Mutating an antibody Fv against Caenorhabditis ATG12

The target is the ubiquitin-like protein ATG12 from Caenorhabditis: MTLPKSTKATPKIPTKTVTLRLKSTTTEIIIRNKEYEVKETDTVAMFLKRIHKEYSLKSDQSLFMYIDGSFSPALDVTFETLAKNYAVRTTGKDIIEFLCNLTPSKG

The starting Fv has heavy (HC) and light (LC) chains, each numbered sequentially: VH: QVQLQQSGAELVKPGASVKISCKASGVDFLYRFMNWVKQRPGKGLEWIGQIRPLNGFTNYNGKFKGKATLTADKSSSTAYMQLSSLSSEDSAVYFCARRSEDQPGNLFSYWGQGTSVTVSS VL: DIQMTQTTSSLSASLGDRVTISCRASQDVHFLLNWYQQKPDGTVKLLIYYASNLQSGVPSRFSGSGSGTDYSLTISNLEQEDIATYFCQQTRGMSPTFGGGTKLEIK

Predicted complex (target, then binder):
């Protein structure tokens, strides 16, 4: 996913990105309509791993993501594939809306 | 003021087809799914499927694959459902429904008034 | 598919009563549970979304609660206009499913 910072190479063509818009139920305060940029080639699994790190989720916590108007996508699906059928904006940037919630910690 | 105006009641013979419409106004027709729901008299509600008018993408309830065909006309902001090979089990009220723009997820915030289809010999 | 069960198909109550309508899912729906009102003339309105959020324009005497597989709609201070059939709906899966409905009558 990431390249070495000092690699000298031919000029890269920027990878097309997709904007993920995360929305939560009004009872979930962790995810509030936040937007993330991902590469088209990223998978759902890669994004979930990023989010688990970013929010320091414990082993008894899980973020559930549901495509707006659909159910949870397979973890190995790329955002390019999802954008074809589920993107809601196409003005030079694809936006995929997810409904999210977080399972509570166990005591 | 979002409105979903459905076509009028249909009386049809077994084996025929019928096409009912749902015209949307006051809402962005293209980007959100239009859903279709069946209600037989005195019965619950069954989701039939959905269409995204922008690109014609559809999802169907498996029970209605081969029975219902969903289409949309972008220029008239109208969604259509065709029911084929009609039988008495298809006699029902059919609704279109969709979410509001300011709500998340797959909500049926707005409903059409319903279209009654009666299949009789 | 996720099955939704409303075991009470019909319910009579007096004006001013507090009424609770129950809905059970065949599997956890992660708060993706909505309530609809169908008036006798056939019109359908969304009342409660994602278990407990009150739809705009719906009187505050309506409330929703629950988690996992068990959810409830409560109507406090029952009014004449509340004569209707109430349906729960899950939207966790790609195929939304509805409960069989609970018809509310004033005795």
């Amino acid at each position: 996913m990431t390249l070495p910072k000092s690699t000298k190479a031919t000029p890269k063509i920027p990878t097309k990105t997709v904007t993920l818009r995360l929305k939560s139920t009004t009872t979930e305060i962790i995810i509030r309509n936040k937007e993330y940029e991902v590469k088209e080639t990223d998978t759902v699994a890669m994004f979930l791993k990023r989010i688990h790190k970013e929010y320091s989720l414990k082993s008894d916590q899980s973020l559930f993501m549901y495509i707006d108007g659909s159910f949870s996508p397979a973890l190995d699906v790329t955002f390019e594939t999802l954008a074809k059928n589920y993107a809601v904006r196409t003005t030079g940037k694809d936006i995929i809306e997810f409904l999210c919630n977080l399972t509570p910690s166990k005591g | 003021q979002v409105q979903l105006q459905q076509s009028g009641a249909e009386l049809v013979k077994p084996g025929a087809s019928v096409k009912i419409s749902c015209k949307a106004s006051g809402v962005d027709f293209l980007y959100r799914f239009m859903n279709w729901v069946k209600q037989r008299p005195g019965k619950g509600l069954e989701w039939i499927g959905q269409i995204r008018p922008l690109n014609g993408f559809t999802n169907y309830n498996g029970k209605f694959k081969g029975k219902a065909t969903l289409t949309a006309d972008k220029s008239s902001s109208t969604a259509y459902m065709q029911l084929s090979s009609l039988s008495s089990e298809d006699s029902a009220v059919y609704f279109c429904a969709r979410r509001s723009e300011d709500q998340p997820g797959n909500l049926f915030s707005y409903w059409g008034q319903g279209t009654s289809v009666t299949v009789s010999s | 598919d996720i099955q939704m069960t409303q075991t009470t198909s019909s319910l009579s109550a007096s004006l001013g009563d507090r009424v609770t309508i129950s809905c059970r899912a065949s599997q956890d729906v992660h708060f993706l549970l909505n309530w609809y009102q169908q008036k006798p003339d056939g019109t359908v309105k969304l009342l409660i979304y994602y278990a407990s959020n009150l739809q705009s324009g719906v009187p505050s005497r309506f409330s929703g609660s629950g988690s996992g597989t068990d959810y409830s709609l409560t109507i406090s201070n029952l009014e004449q206009e509340d004569i209707a059939t109430y349906f729960c709906q899950q939207t966790r899966g790609m195929s939304p499913t509805f409960g069989g409905g609970t018809k509310l009558e004033i005795k």

All structures and binding outcomes here are computed predictions, not measurements.

Placing tyrosine at HC Arg99, arginine at LC His30 and proline at LC Tyr50 is a predicted loss for binding. In the starting design, HC Arg99 forms salt bridges with target Asp68 and Glu97, LC His30 hydrogen-bonds to target Tyr66, and LC Tyr50 rests on target Thr25 and Leu99. The variant cannot be placed reliably, but neutral tyrosine could not keep those salt bridges. The starting design remains the current lead.

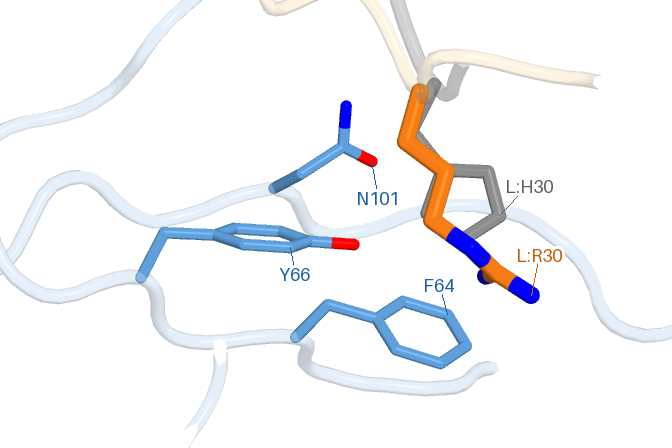
Arginine in place of LC His30 near target Phe64, Tyr66 and Asn101, with the old side chain gray, the new one orange and the target blue. Each close-up shows one of several predicted models, with close polar atoms joined by dashes; the description keeps to bonds found in a majority of the models.

With methionine in place of HC Phe57 and asparagine in place of LC Tyr50, the Fv's modeled hold loosens. HC Phe57 lies against target Asn85 and Tyr86, so both mutations remove an aromatic ring from the interface. Lost packing is a plausible cause, though no dependable structure confirms it.

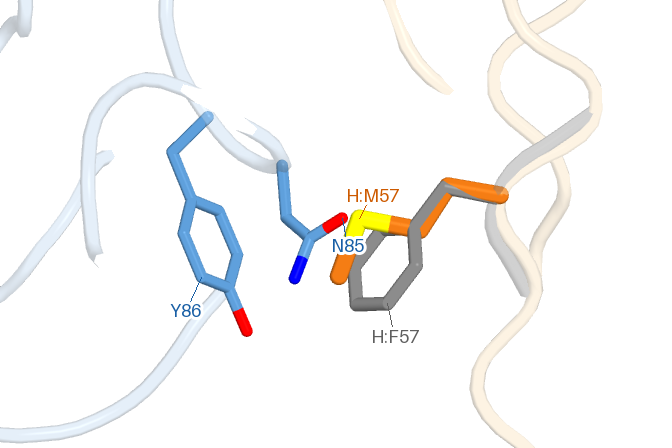
Methionine in place of HC Phe57, overlaid on the earlier pose near target Asn85 and Tyr86.

Versus the current lead, a variant with lysine for HC Arg32, threonine for HC Phe57 and arginine for HC Gly105 is predicted to bind far more weakly. Its pose is unresolved. Lysine keeps the charge that pairs with target Glu97 but has less reach, threonine offers little packing surface, and arginine adds bulk and charge beside target Asp68 and Gly69.

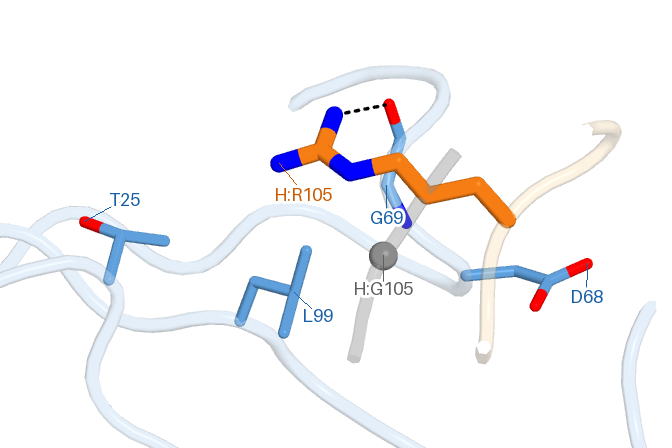
Arginine in place of HC Gly105 near target Thr25, Asp68, Gly69 and Leu99.

In the variant with serine in place of HC Pro104, lysine in place of HC Asn106 and threonine in place of LC Pro96, the predicted hold is stronger. The serine keeps proline's contact with target Leu99 but leaves target Lys23. The lysine trades packing on target Gly69 for a hydrogen bond to target Ser70, while LC position 96 has no lasting contact either way. HC Phe33 also reaches target Asp68, and HC Arg52 gains a bond to the backbone of target Lys84, suggesting a better overall seating. All three mutations pass into the current lead.

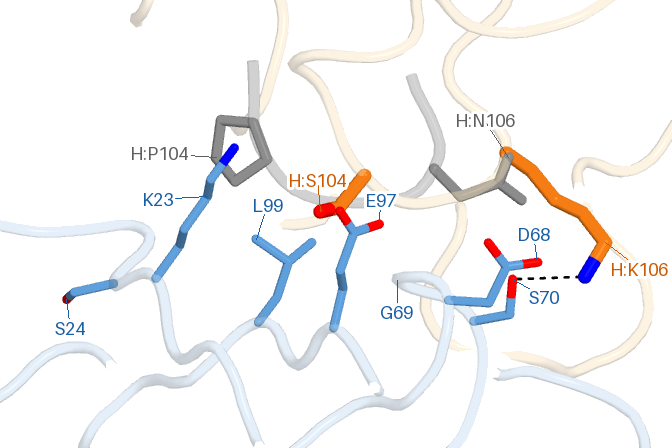
Serine in place of HC Pro104 and lysine in place of HC Asn106 near target Lys23, Gly69, Ser70 and Leu99.

Leucine in place of HC Phe57, with arginine for LC Thr91 and alanine for LC Gly93, is a large predicted loss. Leucine still meets target Asn85 and Tyr86. However, the LC mutations lose hydrogen bonds to the backbone of target Gly69 and Ser70, and the new contacts of HC Phe33 with Asp68 and HC Arg52 with Lys84 disappear. Larger side chains may keep the LC loop from approaching closely enough.

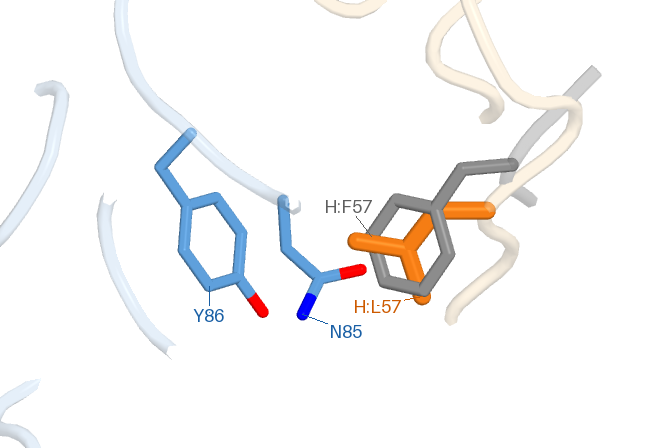
Leucine in place of HC Phe57 near target Asn85 and Tyr86.

With histidine for HC Tyr31, methionine for HC Lys106 and alanine for LC Gly93, the computed hold loosens sharply. No trustworthy pose emerges. Histidine offers a smaller ring to target Val88 and Arg89, methionine cannot replace lysine's bond to target Ser70, and alanine may again disturb the backbone pairing there.

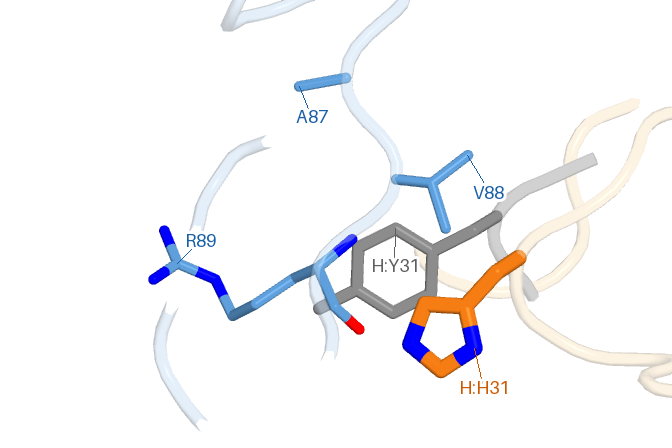
Histidine in place of HC Tyr31 near target Ala87, Val88 and Arg89.

Against the current lead, a variant with tyrosine in place of HC Arg52 and asparagine in place of LC Leu32 is predicted to be much the weaker binder. HC Arg52 hydrogen-bonds to the backbone of target Lys84, Asn85 and Ala87, a network that tyrosine's hydroxyl is unlikely to reproduce. Asparagine makes a nonpolar contact with target Tyr66 polar. Both explanations are tentative, since the pose is uncertain.

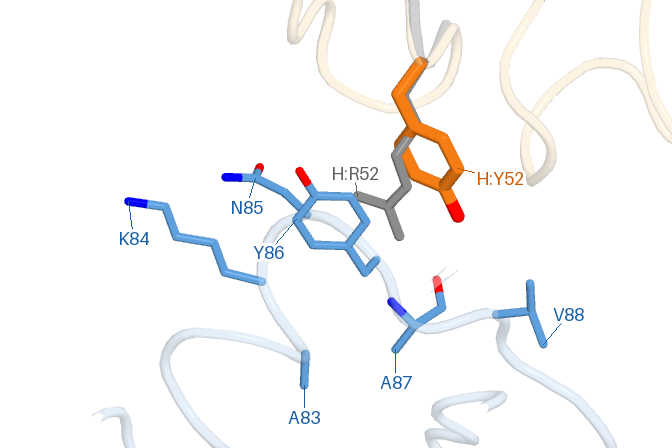
Tyrosine in place of HC Arg52, overlaid on the earlier pose near target Lys84, Asn85 and Ala87.

In a variant combining tyrosine for HC Arg52 and asparagine for LC Leu32 with valine for HC Lys106, the modeled hold is far weaker. Valine's side chain cannot hydrogen-bond to target Ser70, but the other two mutations already fare badly without it, and the pose again stays unsettled.

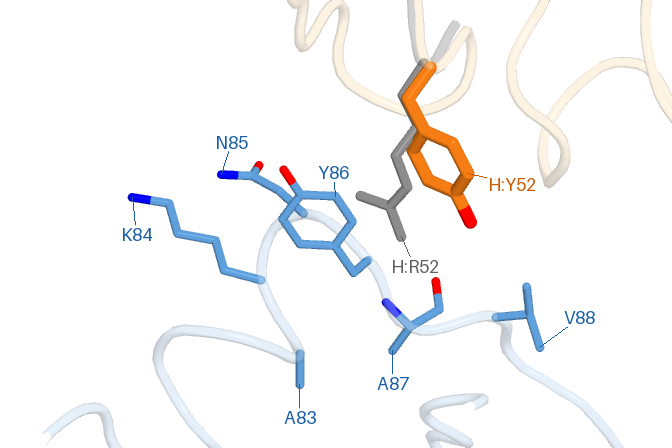
Tyrosine in place of HC Arg52 in the triple variant, overlaid on the earlier pose near target Lys84, Asn85 and Ala87.

Serine in place of HC Phe33, with tyrosine for LC Phe31 and aspartate for LC Gly93, is a heavy predicted loss. Serine removes the ring that lies against target Asp68 and Tyr86, tyrosine adds a hydroxyl near target Thr26, and aspartate may crowd the backbone at target Ser70. No reliable structure shows which matters most.

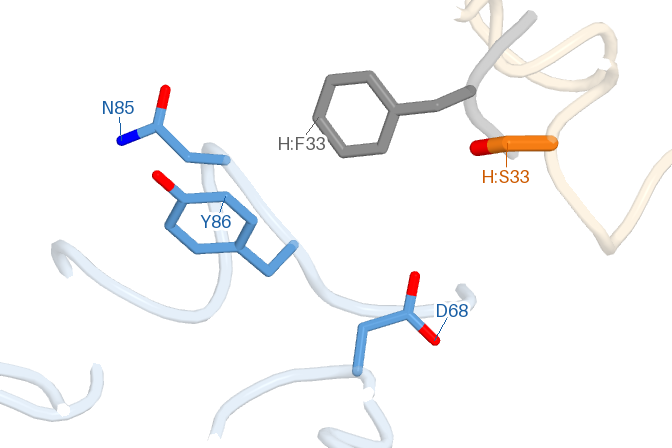
Serine in place of HC Phe33 near target Asp68, Asn85 and Tyr86.

With serine for HC Tyr31, tyrosine for LC Phe31 and lysine for LC Arg92, the predicted hold loosens. The LC changes look mild: tyrosine keeps the contact with target Thr26, and lysine, like arginine, only grazes target Tyr66 and Phe71. Serine gives up packing on target Val88 and Arg89, which seems the likeliest cost.

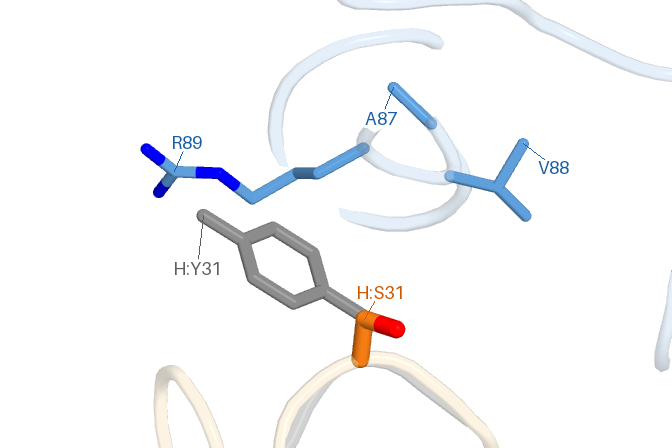
Serine in place of HC Tyr31 near target Ala87, Val88 and Arg89.

Versus the current lead, the variant with tyrosine in place of HC Gly105 and phenylalanine in place of LC Leu32 is predicted to be a far stronger binder. Tyrosine exchanges glycine's backbone bond to target Asp68 for packing on target Thr25 and Leu99. Phenylalanine presents a ring to target Tyr66, where leucine sat, and HC Lys106 shifts to a backbone bond with target Gly69. The added packing apparently outweighs lost polar links from HC Arg99, HC Lys106 and LC His30 to target Glu97, Ser70 and Tyr66, respectively. Both mutations join the current lead, and neither can be credited alone.

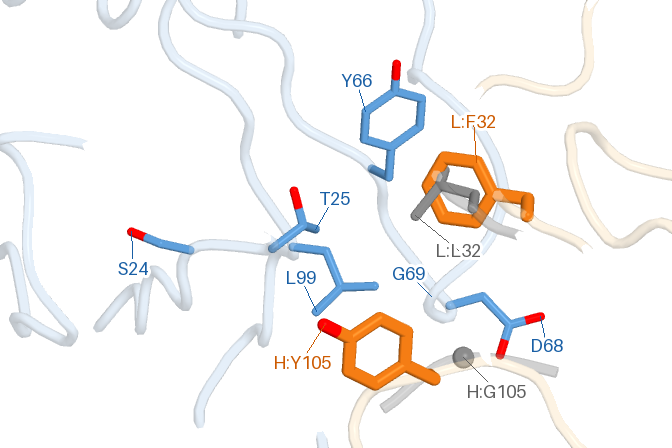
Phenylalanine in place of LC Leu32 and tyrosine in place of HC Gly105 near target Thr25, Tyr66, Asp68 and Leu99.

In the variant with isoleucine for HC Tyr31 and asparagine for LC Gly93, the computed hold is much weaker. In the current lead, HC Tyr31 spans target Val88, Arg89 and Asp94 and hydrogen-bonds to Arg89. Isoleucine lacks both the reach and the hydroxyl, while asparagine may disrupt pairing with target Ser70. The new arrangement is too uncertain to check either idea.

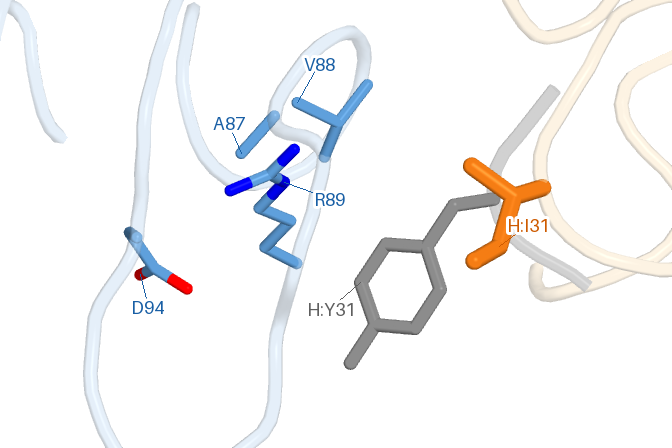
Isoleucine in place of HC Tyr31 near target Val88, Arg89 and Asp94.

Isoleucine in place of HC Asn59, with tyrosine in place of LC Phe32, is a large predicted loss. HC position 59 only brushes target Tyr86 in either form. Tyrosine keeps target Tyr66 and adds target Ser70 and Leu99, and HC Asp102 gains a salt bridge to target Lys23. Yet LC Gly93 loses its backbone bond to Ser70. The added hydroxyl may displace that pairing, though the contacts do not fully explain so large a drop.

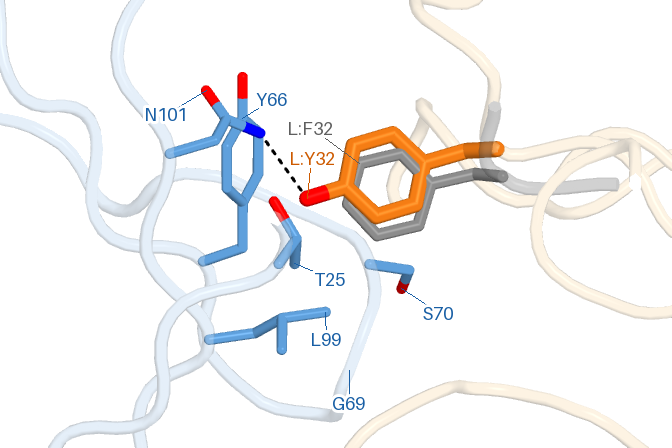
Tyrosine in place of LC Phe32 near target Tyr66, Ser70 and Leu99.

With serine for HC Tyr105 and methionine for LC Phe32, the modeled hold loosens greatly. This removes the rings facing target Thr25, Leu99 and Tyr66. The variant has no settled pose, but the outcome fits the idea that at least one of these rings matters.

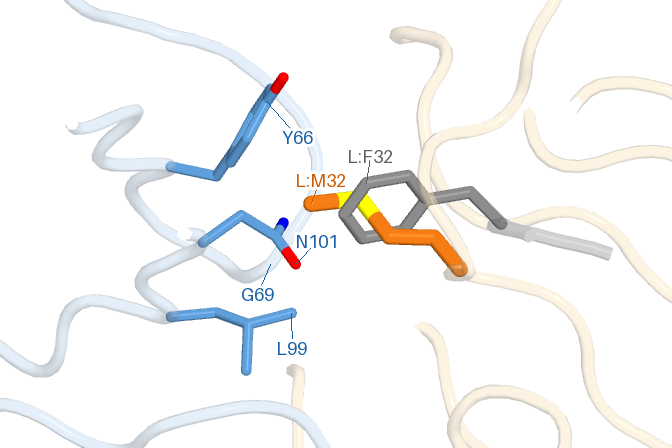
Methionine in place of LC Phe32 near target Tyr66, Gly69 and Leu99.

Relative to the current lead, a variant with glutamine for HC Tyr31, methionine for HC Tyr105 and serine for HC Lys106 is predicted to bind far more weakly. Flexible chains replace both rings, and serine cannot form the salt bridge that lysine now makes with target Asp68. Any of these could contribute, as the pose is undetermined.

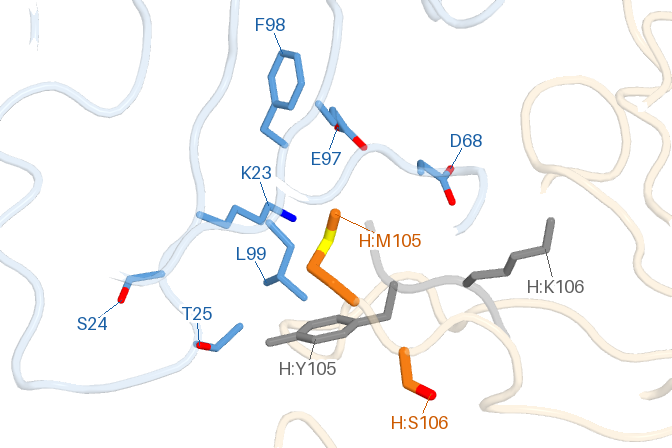
Methionine in place of HC Tyr105 and serine in place of HC Lys106 near target Thr25, Asp68 and Leu99.

In the variant with methionine for HC Arg52, valine for HC Phe57 and glycine for LC Thr91, the expected hold is much weaker. LC Thr91 now makes only glancing contact, whereas the HC pair grips target Lys84 through Ala87. Without a credible pose, one can only infer that losing arginine's hydrogen bonds and phenylalanine's broad face undermines that grip.

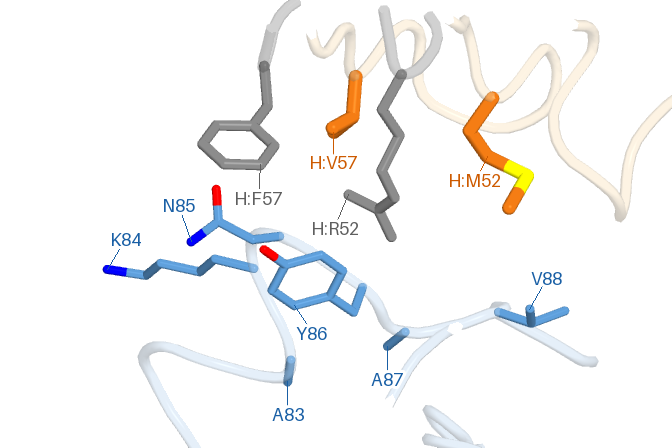
Methionine in place of HC Arg52 and valine in place of HC Phe57, overlaid near target Lys84, Asn85, Tyr86 and Ala87.

The best design overall carries HC Ser104, Tyr105 and Lys106 with LC Phe32 and Thr96, and is predicted to bind far better than the start: VH: QVQLQQSGAELVKPGASVKISCKASGVDFLYRFMNWVKQRPGKGLEWIGQIRPLNGFTNYNGKFKGKATLTADKSSSTAYMQLSSLSSEDSAVYFCARRSEDQSYKLFSYWGQGTSVTVSS VL: DIQMTQTTSSLSASLGDRVTISCRASQDVHFFLNWYQQKPDGTVKLLIYYASNLQSGVPSRFSGSGSGTDYSLTISNLEQEDIATYFCQQTRGMSTTFGGGTKLEIK

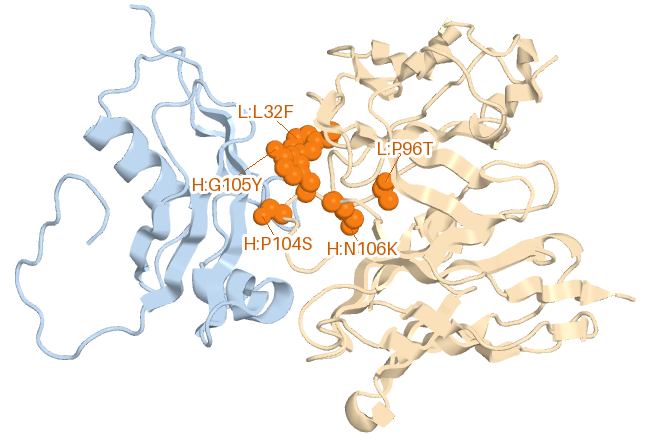
The final complex, with the target pale blue, the Fv pale orange and the changed side chains as orange spheres.

The predictions favor aromatic side chains across this site: HC Tyr105 on target Thr25 and Leu99, LC Phe32 on target Tyr66, HC Tyr31 on target Val88 and Arg89, and HC Phe33 and Phe57 around target Tyr86. They also favor HC Arg52 against the target backbone at Lys84, Asn85 and Ala87, and positive charges at HC 32, 99 and 106 facing target Glu97 and Asp68. LC position 93 appears to need glycine for backbone pairing with target Ser70.

What they disfavor is shrinking those rings, replacing HC Arg52, enlarging LC Gly93 or, possibly, adding a hydroxyl to LC Phe32. Because every variant combines mutations, these preferences are inferred from groups of changes.